# Nanobody design against a DUF2283 domain-containing protein

The target was a bacterial DUF2283 domain-containing protein.

Target sequence: MAEMTLPRALIAPLLAVPARHFWIDYDEQADVLYISFRKPQQANDSVMEEEDFIYHYHDSEVVGITVLNASTKS

Starting nanobody, numbered sequentially along the chain: QVQLQESGGGLVQAGGSLRLSCAASGRTSNIFAMGWFRQAPGKEREFVAAVSTRDGTTYNADSVKGRFTISRDNAKNTVSLQMNSLKPEDTAVYYCAAGAAAPRNSEYVDYWGQGTQVTVSS

Here is the predicted structure of the unmutated complex.
């Protein structure tokens, strides 16, 4: 049985992100994790800053991150 | 800053075939996947197929598996959708889509084409 709980170890990393809102979608079939810090993102530039991590910007503000091959990241 | 241009739409009889093409121009370095959505009258825009421009992985909606094949030409920033065994329910405006990943949710599409009409008569 998978119990719906939040791992306590997740809290501190989340608070360290300078964002007040998180929308997270996981596409299991594609293994892609979509993280938005505002909705709609209204991104006007997207850059792969490191392998499999695509940062979405509106001007100079990060509005979302797309993680490819998400299940392999640790 | 990216333009997507579709071509190849039209009228075809049920059981027939069409091939759609989409060419990307402009600042294409931000495109990591290209694909197609469609919208029938009175319905929401729905995912059809996509391909990753990095490794060529393809994704198809269940409703078109075995009938539609997506392919790409990275040198020309072009994707094509070969549509076989067409049915009247495939009638829709087909939109080229491009973005950071092969999204099956239109919310994560960064760029849209103008759309091309596909009509399948019975």
């Amino acid at each position: 049985m998978a119990e719906m709980t939040l791992p306590r170890a997740l809290i501190a990393p989340l608070l360290a992100v300078p964002a007040r809102h998180f929308w997270i979608d996981y596409d299991e079939q594609a293994d892609v994790l979509y993280i938005s810090f505002r909705k709609p993102q209204q991104a006007n530039d997207s850059v792969m800053e490191e392998e499999d991590f695509i940062y979405h910007y509106h001007d100079s503000e990060v509005v979302g991150i797309t993680v490819l091959n998400a299940s392999t990241k640790s | 800053q990216v333009q997507l241009q579709e071509s190849g739409g039209g009228l075809v009889q049920a059981g027939g075939s069409l091939r759609l093409s989409c060419a990307a121009s402009g600042r294409t370095s931000n495109i990591f996947a290209m694909g197609w959505f469609r919208q029938a009258p009175g319905k929401e825009r729905e995912f059809v197929a996509a391909v990753s421009t990095r490794d060529g992985t393809t994704y198809n909606a269940d409703s078109v598996k075995g009938r539609f094949t997506i392919s790409r030409d990275n040198a020309k920033n072009t994707v094509s959708l070969q549509m076989n065994s067409l049915k009247p329910e495939d009638t829709a405006v087909y939109y080229c889509a491009a973005g950071a990943a092969a999204p099956r949710n239109s919310e994560y599409v960064d760029y849209w084409g103008q759309g091309t009409q596909v009509t399948v008569s019975s």

All structures and outcomes here were computed rather than measured, and real binding may differ.

## CDR1 and the contacts of CDR2 and CDR3

Round 1 made the nanobody changes N30->I and D110->T, and predicted binding was improved. In CDR1, N30 had hydrogen-bonded to target D45, whereas the nonpolar I30 lay against target S46. In CDR3, D110 had grazed target S46, and T110 grazed target A43. Better packing or the removal of a negative charge near an acidic target may have helped. Both changes were kept, and this design became the reference.

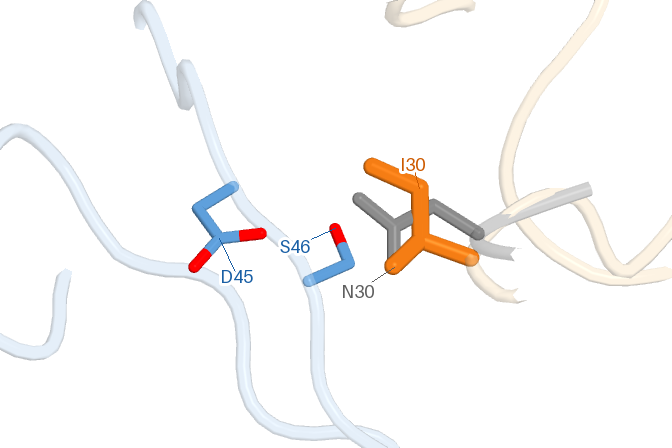
N30->I near target D45 and S46, with the old side chain gray, the new one orange and target residues blue. Dashes in these pictures mark polar contacts in a single prediction; the description keeps to bonds found in a majority of the models.

Round 2 combined I30->L, F32->L and R104->Y, with a negative predicted effect. In the reference, F32 of CDR1 rested on target M48 and I54, while R104 of CDR3 formed a salt bridge with target D27 and a hydrogen bond to Q29. Leucine offers less surface than phenylalanine, and tyrosine lacks arginine's charge. The variant could not be placed reliably, so its contacts were unknown, and it was dropped.

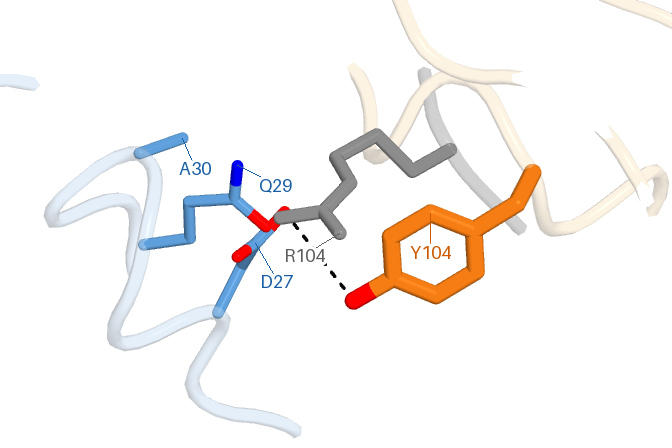
R104->Y beside target D27, Q29 and A30.

In round 3, R54->W, R104->H and Y108->I gave a large predicted loss. R54 of CDR2 had lain against target M48 and paired with D52. Y108 of CDR3 had contacted target Y34 and hydrogen-bonded to D25, a bond that an isoleucine side chain cannot make. No dependable model emerged to show which change mattered, and the reference stood.

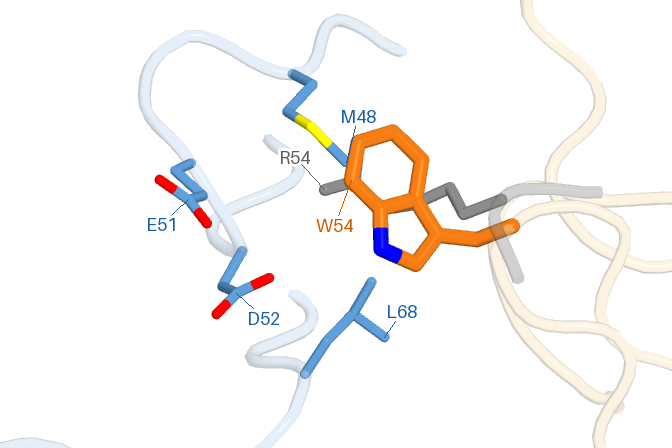
R54->W among target M48, E51, D52 and L68.

With R54->E and A101->P in round 4, the design ranked lower. Glutamate put a negative charge where arginine had paired with target D52, which could have caused repulsion. Proline may also have constrained CDR3 where A101 touched target V32. The binding mode was uncertain, and neither change was kept.

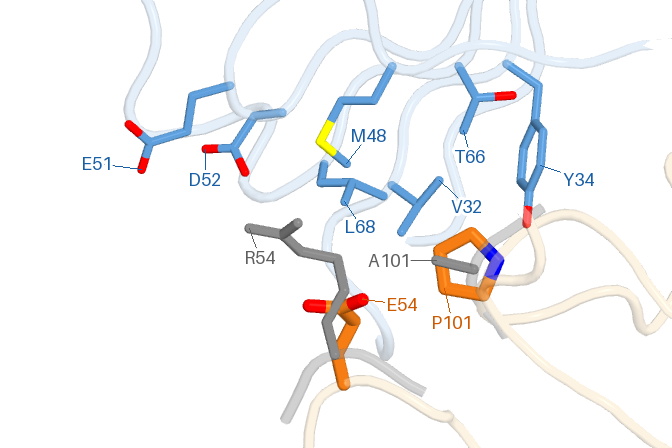
A101->P and R54->E, with target V32, Y34, M48 and D52.

Round 5 introduced F32->A, Y59->P and R104->I, and predicted binding was greatly reduced. These changes removed the ring on target M48 and I54, the CDR2 tyrosine on target A30, and the polar group facing target D27 and Q29. Any of these could explain why the discarded variant had no well-defined placement.

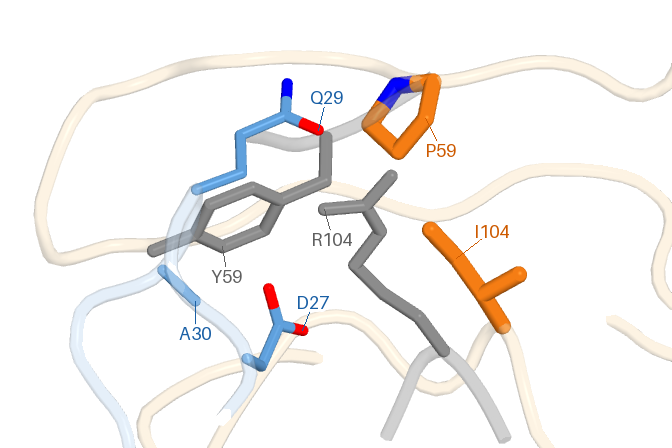
R104->I and Y59->P near target D27, Q29 and A30.

Round 6 paired I30->L with R104->E, for a predicted loss. Leucine altered the shape of the side chain that had met target S46, and glutamate replaced the partner of target D27 with a like charge. Repulsion was plausible, but the complex was too uncertain to confirm it. The reference was retained.

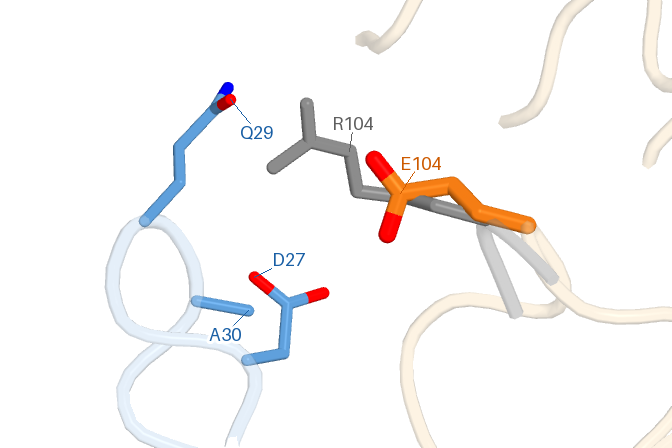
R104->E facing target D27, Q29 and A30.

## CDR3 and the target strand surface

The round 7 changes, I30->N, A101->V and Y108->R, reduced predicted binding. Position 30 reverted to its starting residue, and valine added bulk where alanine had met target V32. Arginine could in principle pair with target D25, but it removed the ring that had rested on target Y34. No trustworthy arrangement was found, and the changes were set aside.

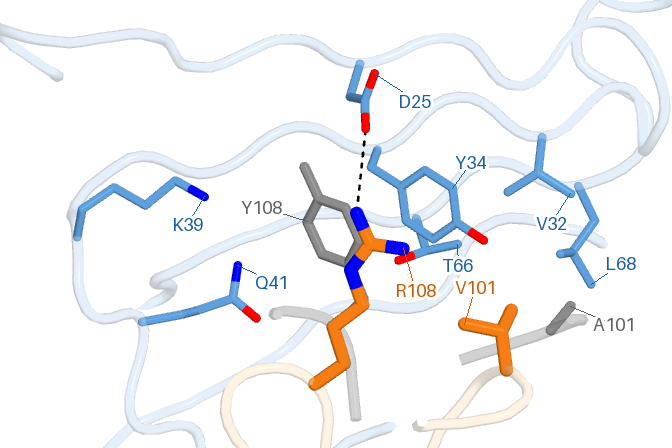
Y108->R and A101->V, with target D25, V32, Y34 and K39.

In round 8, I30->N, R104->Y and Y108->P had a strongly negative predicted effect. The reference contacts at stake were with target S46, D27, Q29, D25 and Y34. Proline has neither tyrosine's reach nor its hydroxyl, so it probably could not serve the latter two. The variant could not be positioned with confidence and was not kept.

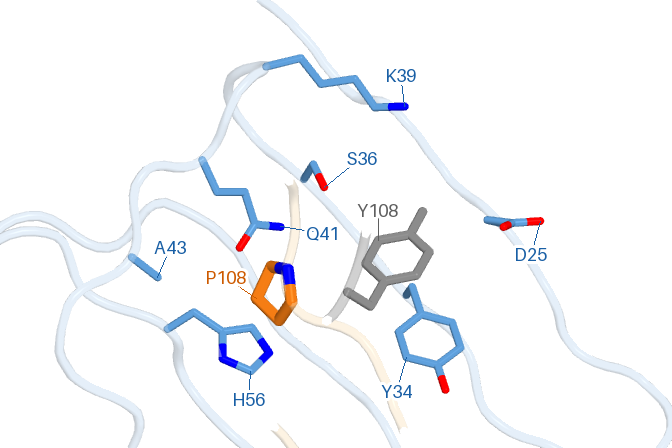
Y108->P near target D25, Y34 and S36.

Round 9, with Y59->N and Y108->I, ranked far lower. Both changes removed aromatic rings, one from target A30 and the other from target D25 and Y34. The new contacts were unresolved, but repeated losses in variants lacking a ring at position 108 suggested that it mattered. The reference stayed in place.

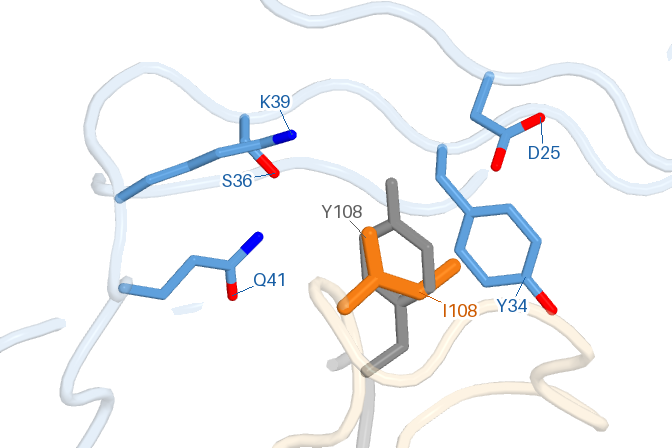
Y108->I near target D25, Y34 and S36.

Round 10 brought A100->P and Y108->W, and predicted binding was greatly improved. W108 kept tyrosine's hydrogen bond to target D25 and its packing on D25 and Y34, and extended onto W23, I35 and S36. The larger indole ring seemed well suited to this broad surface while still supplying a hydrogen-bond donor. A100 had contacted target T66, whereas P100 met I54 and may have stiffened CDR3.

Elsewhere, nanobody P103 gained contact with target Y34, and F32 exchanged target I54 for L68. Nanobody R54 lost its salt bridge to target D52, and Y59 left target A30. Neither change could be credited alone, and both entered the new reference.

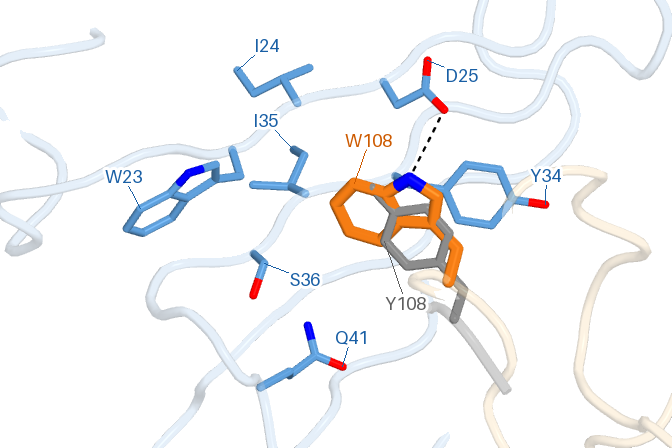
Y108->W over target W23, D25, Y34, I35 and S36.

For Y59->F, A102->I and W108->F in round 11, the predicted effect was negative. F108 still covered target W23, D25 and Y34, but lost I35, S36 and the hydrogen bond to D25, suggesting that a ring alone was not ideal. Y59 had touched target Q29, while F59 had no stable partner. In CDR3, A102 had brushed target D27 and Y34, and I102 brushed only Y34. New contacts from P100 to target T66 and T110 to target H56 did not compensate, so the reference was retained.

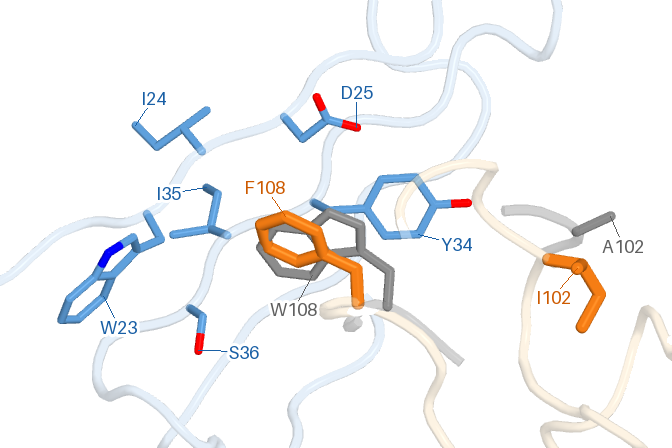
W108->F and A102->I, with target W23, D25, Y34, I35 and S36.

## The hydrophobic patch and the target loop at D27 and Q29

Round 12 applied F32->I and R104->F, producing a large predicted loss. F32 had covered target M48 and L68, which a smaller, branched side chain might do less well. Phenylalanine at position 104 offered no polar group to replace the salt bridge with target D27. The variant had no reliable model and was discarded.

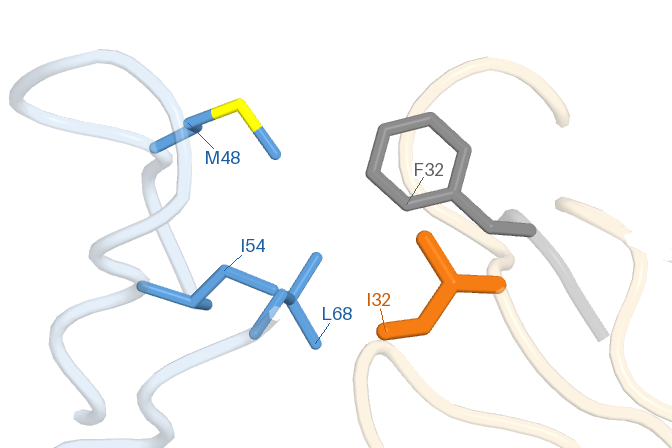
F32->I beside target M48, I54 and L68.

After A101->Y and R104->L in round 13, the design ranked far lower. The small A101 had fitted against target V32 and Y34, where tyrosine may have been too bulky, and leucine could not pair with target D27. An uncertain complex left both explanations tentative. Neither change was carried forward.

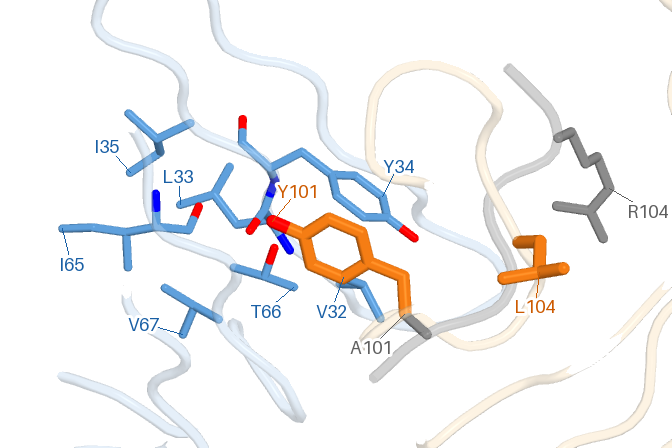
A101->Y and R104->L laid onto the earlier design's pose, with target V32, Y34 and T66.

Round 14 combined R54->S, R104->H and T110->Q, and predicted binding was sharply reduced. R104 had held the salt bridge to target D27, but R54 had only grazed target L68, and T110 had only grazed target S46 and H56. With no dependable placement, the contacts did not identify a cause, and the reference stood.

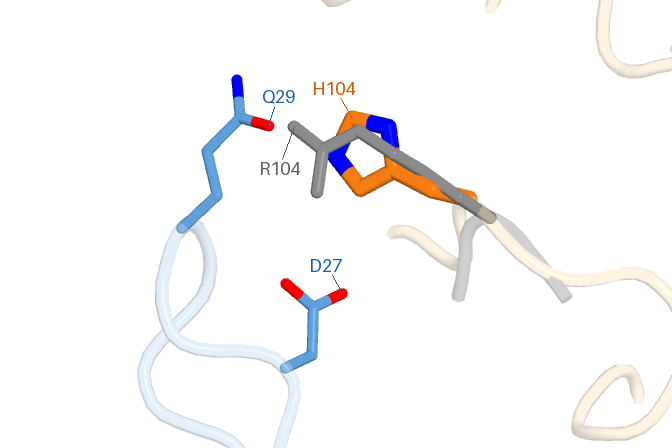
R104->H beside target D27 and Q29.

Round 15 combined P103->L, R104->H and T110->Q, giving a predicted gain. H104 replaced the salt bridge with hydrogen bonds and packing against both target D27 and Q29, plausibly because its compact polar ring can do both jobs. The longer Q110 reached target H56 with a hydrogen bond. L103 only brushed target Y34, where P103 had packed. Nanobody F32 moved from target L68 to S46 and I54, and R54 regained target M48, while P100 lost target I54 and W108 lost target W23.

All three changes entered the reference. Since H104 and Q110 had also appeared in round 14, their value apparently depended on keeping R54, adding L103, or both.

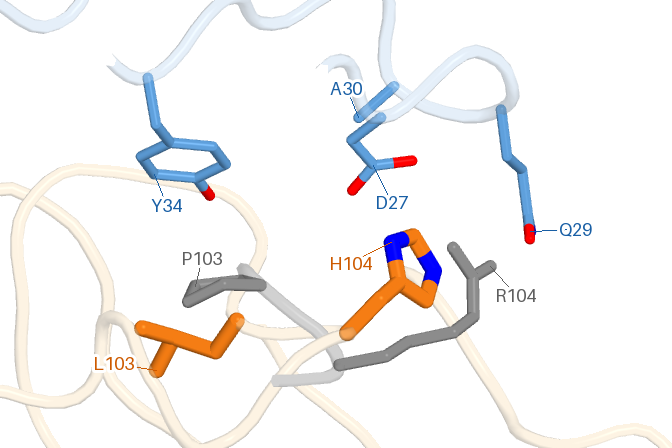
R104->H and P103->L, with target D27, Q29, A30 and Y34.

In round 16, F32->G and R54->L had a strongly negative predicted effect. Glycine lost the ring's contacts with target S46, M48 and I54. R54 had lain on target M48 and L68, whereas L54 only skimmed L68, so the hydrophobic patch was probably left poorly covered. Nanobody R27 also lost its salt bridge to target D45, and P100 left target Y34. New backbone hydrogen bonds, from nanobody S29 and I30 to target S46 and from A102 to target Y34, did not offset this. Both changes were dropped.

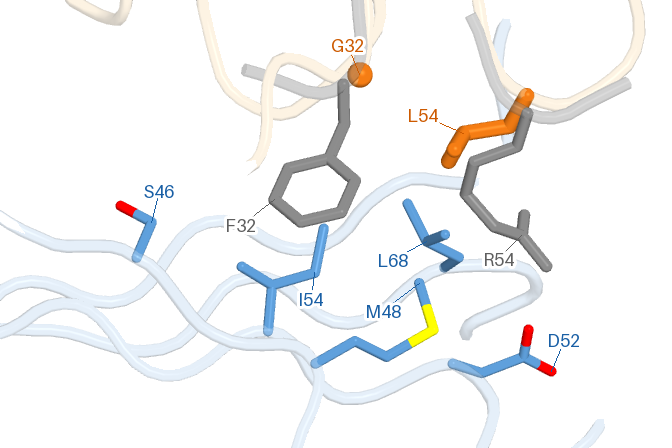
F32->G and R54->L, with target S46, M48, I54 and L68.

Round 17 made Y59->F, L103->M and Y111->A, for a large predicted loss. F59 rested on target A30 as tyrosine had, and M103, like leucine, only brushed target Y34. Alanine at CDR3 position 111 lost a marginal contact with target A43. Nanobody F32 left target S46, while the backbone of A102 gained a hydrogen bond to target Y34. These small differences did not explain the size of the loss, and the reference was kept.

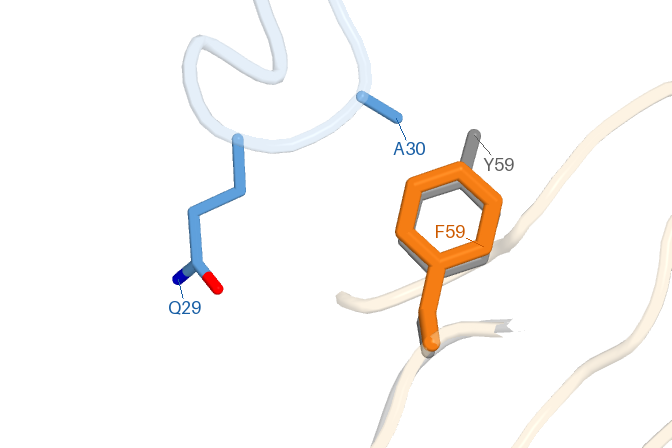
Y59->F beside target Q29 and A30.

## The overall interface

The round 15 design was the best overall, with a confidently modelled interface and much better predicted binding than the start. It carried N30->I, A100->P, P103->L, R104->H, Y108->W and D110->Q.

Final sequence: QVQLQESGGGLVQAGGSLRLSCAASGRTSIIFAMGWFRQAPGKEREFVAAVSTRDGTTYNADSVKGRFTISRDNAKNTVSLQMNSLKPEDTAVYYCAAGPAALHNSEWVQYWGQGTQVTVSS

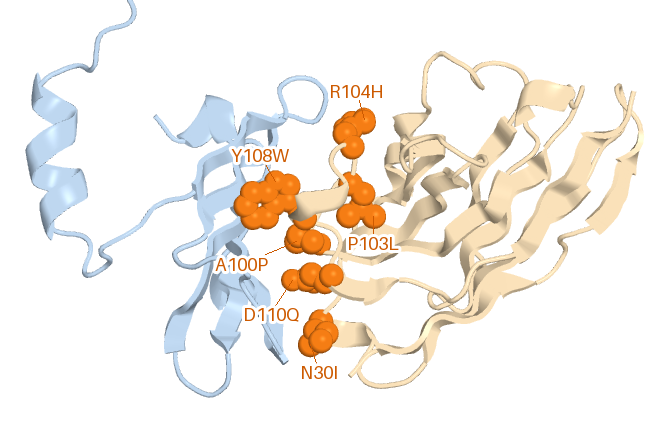
The final complex, with the target pale blue, the nanobody pale orange and side chains that differ from the start as orange spheres.

Because changes were made in groups, the preferences at single positions remain inferences. In CDR3, the predictions favored a large aromatic hydrogen-bond donor at 108, best supplied by tryptophan, to cover target Y34 and S36 and bond to D25. They favored proline at 100 against target Y34, H56 and T66, and a small alanine at 101 against target V32 and Y34. Position 104 suited a donor for target D27 and Q29, either arginine or, alongside R54, L103 and Q110, histidine. Nanobody Q110, N105 and E107 supplied polar partners for target H56, D25 and K39, respectively.

In the other loops, the predictions favored phenylalanine at 32 and the long arginine at 54 over the hydrophobic patch of target M48, I54 and L68. Nanobody I30 on target S46, R27 paired with target D45, and Y59 on target A30 completed the interface. The predictions argued against shrinking F32, replacing R54, enlarging A101, putting an acidic or nonpolar residue at 104, or removing the ring or its donor at 108.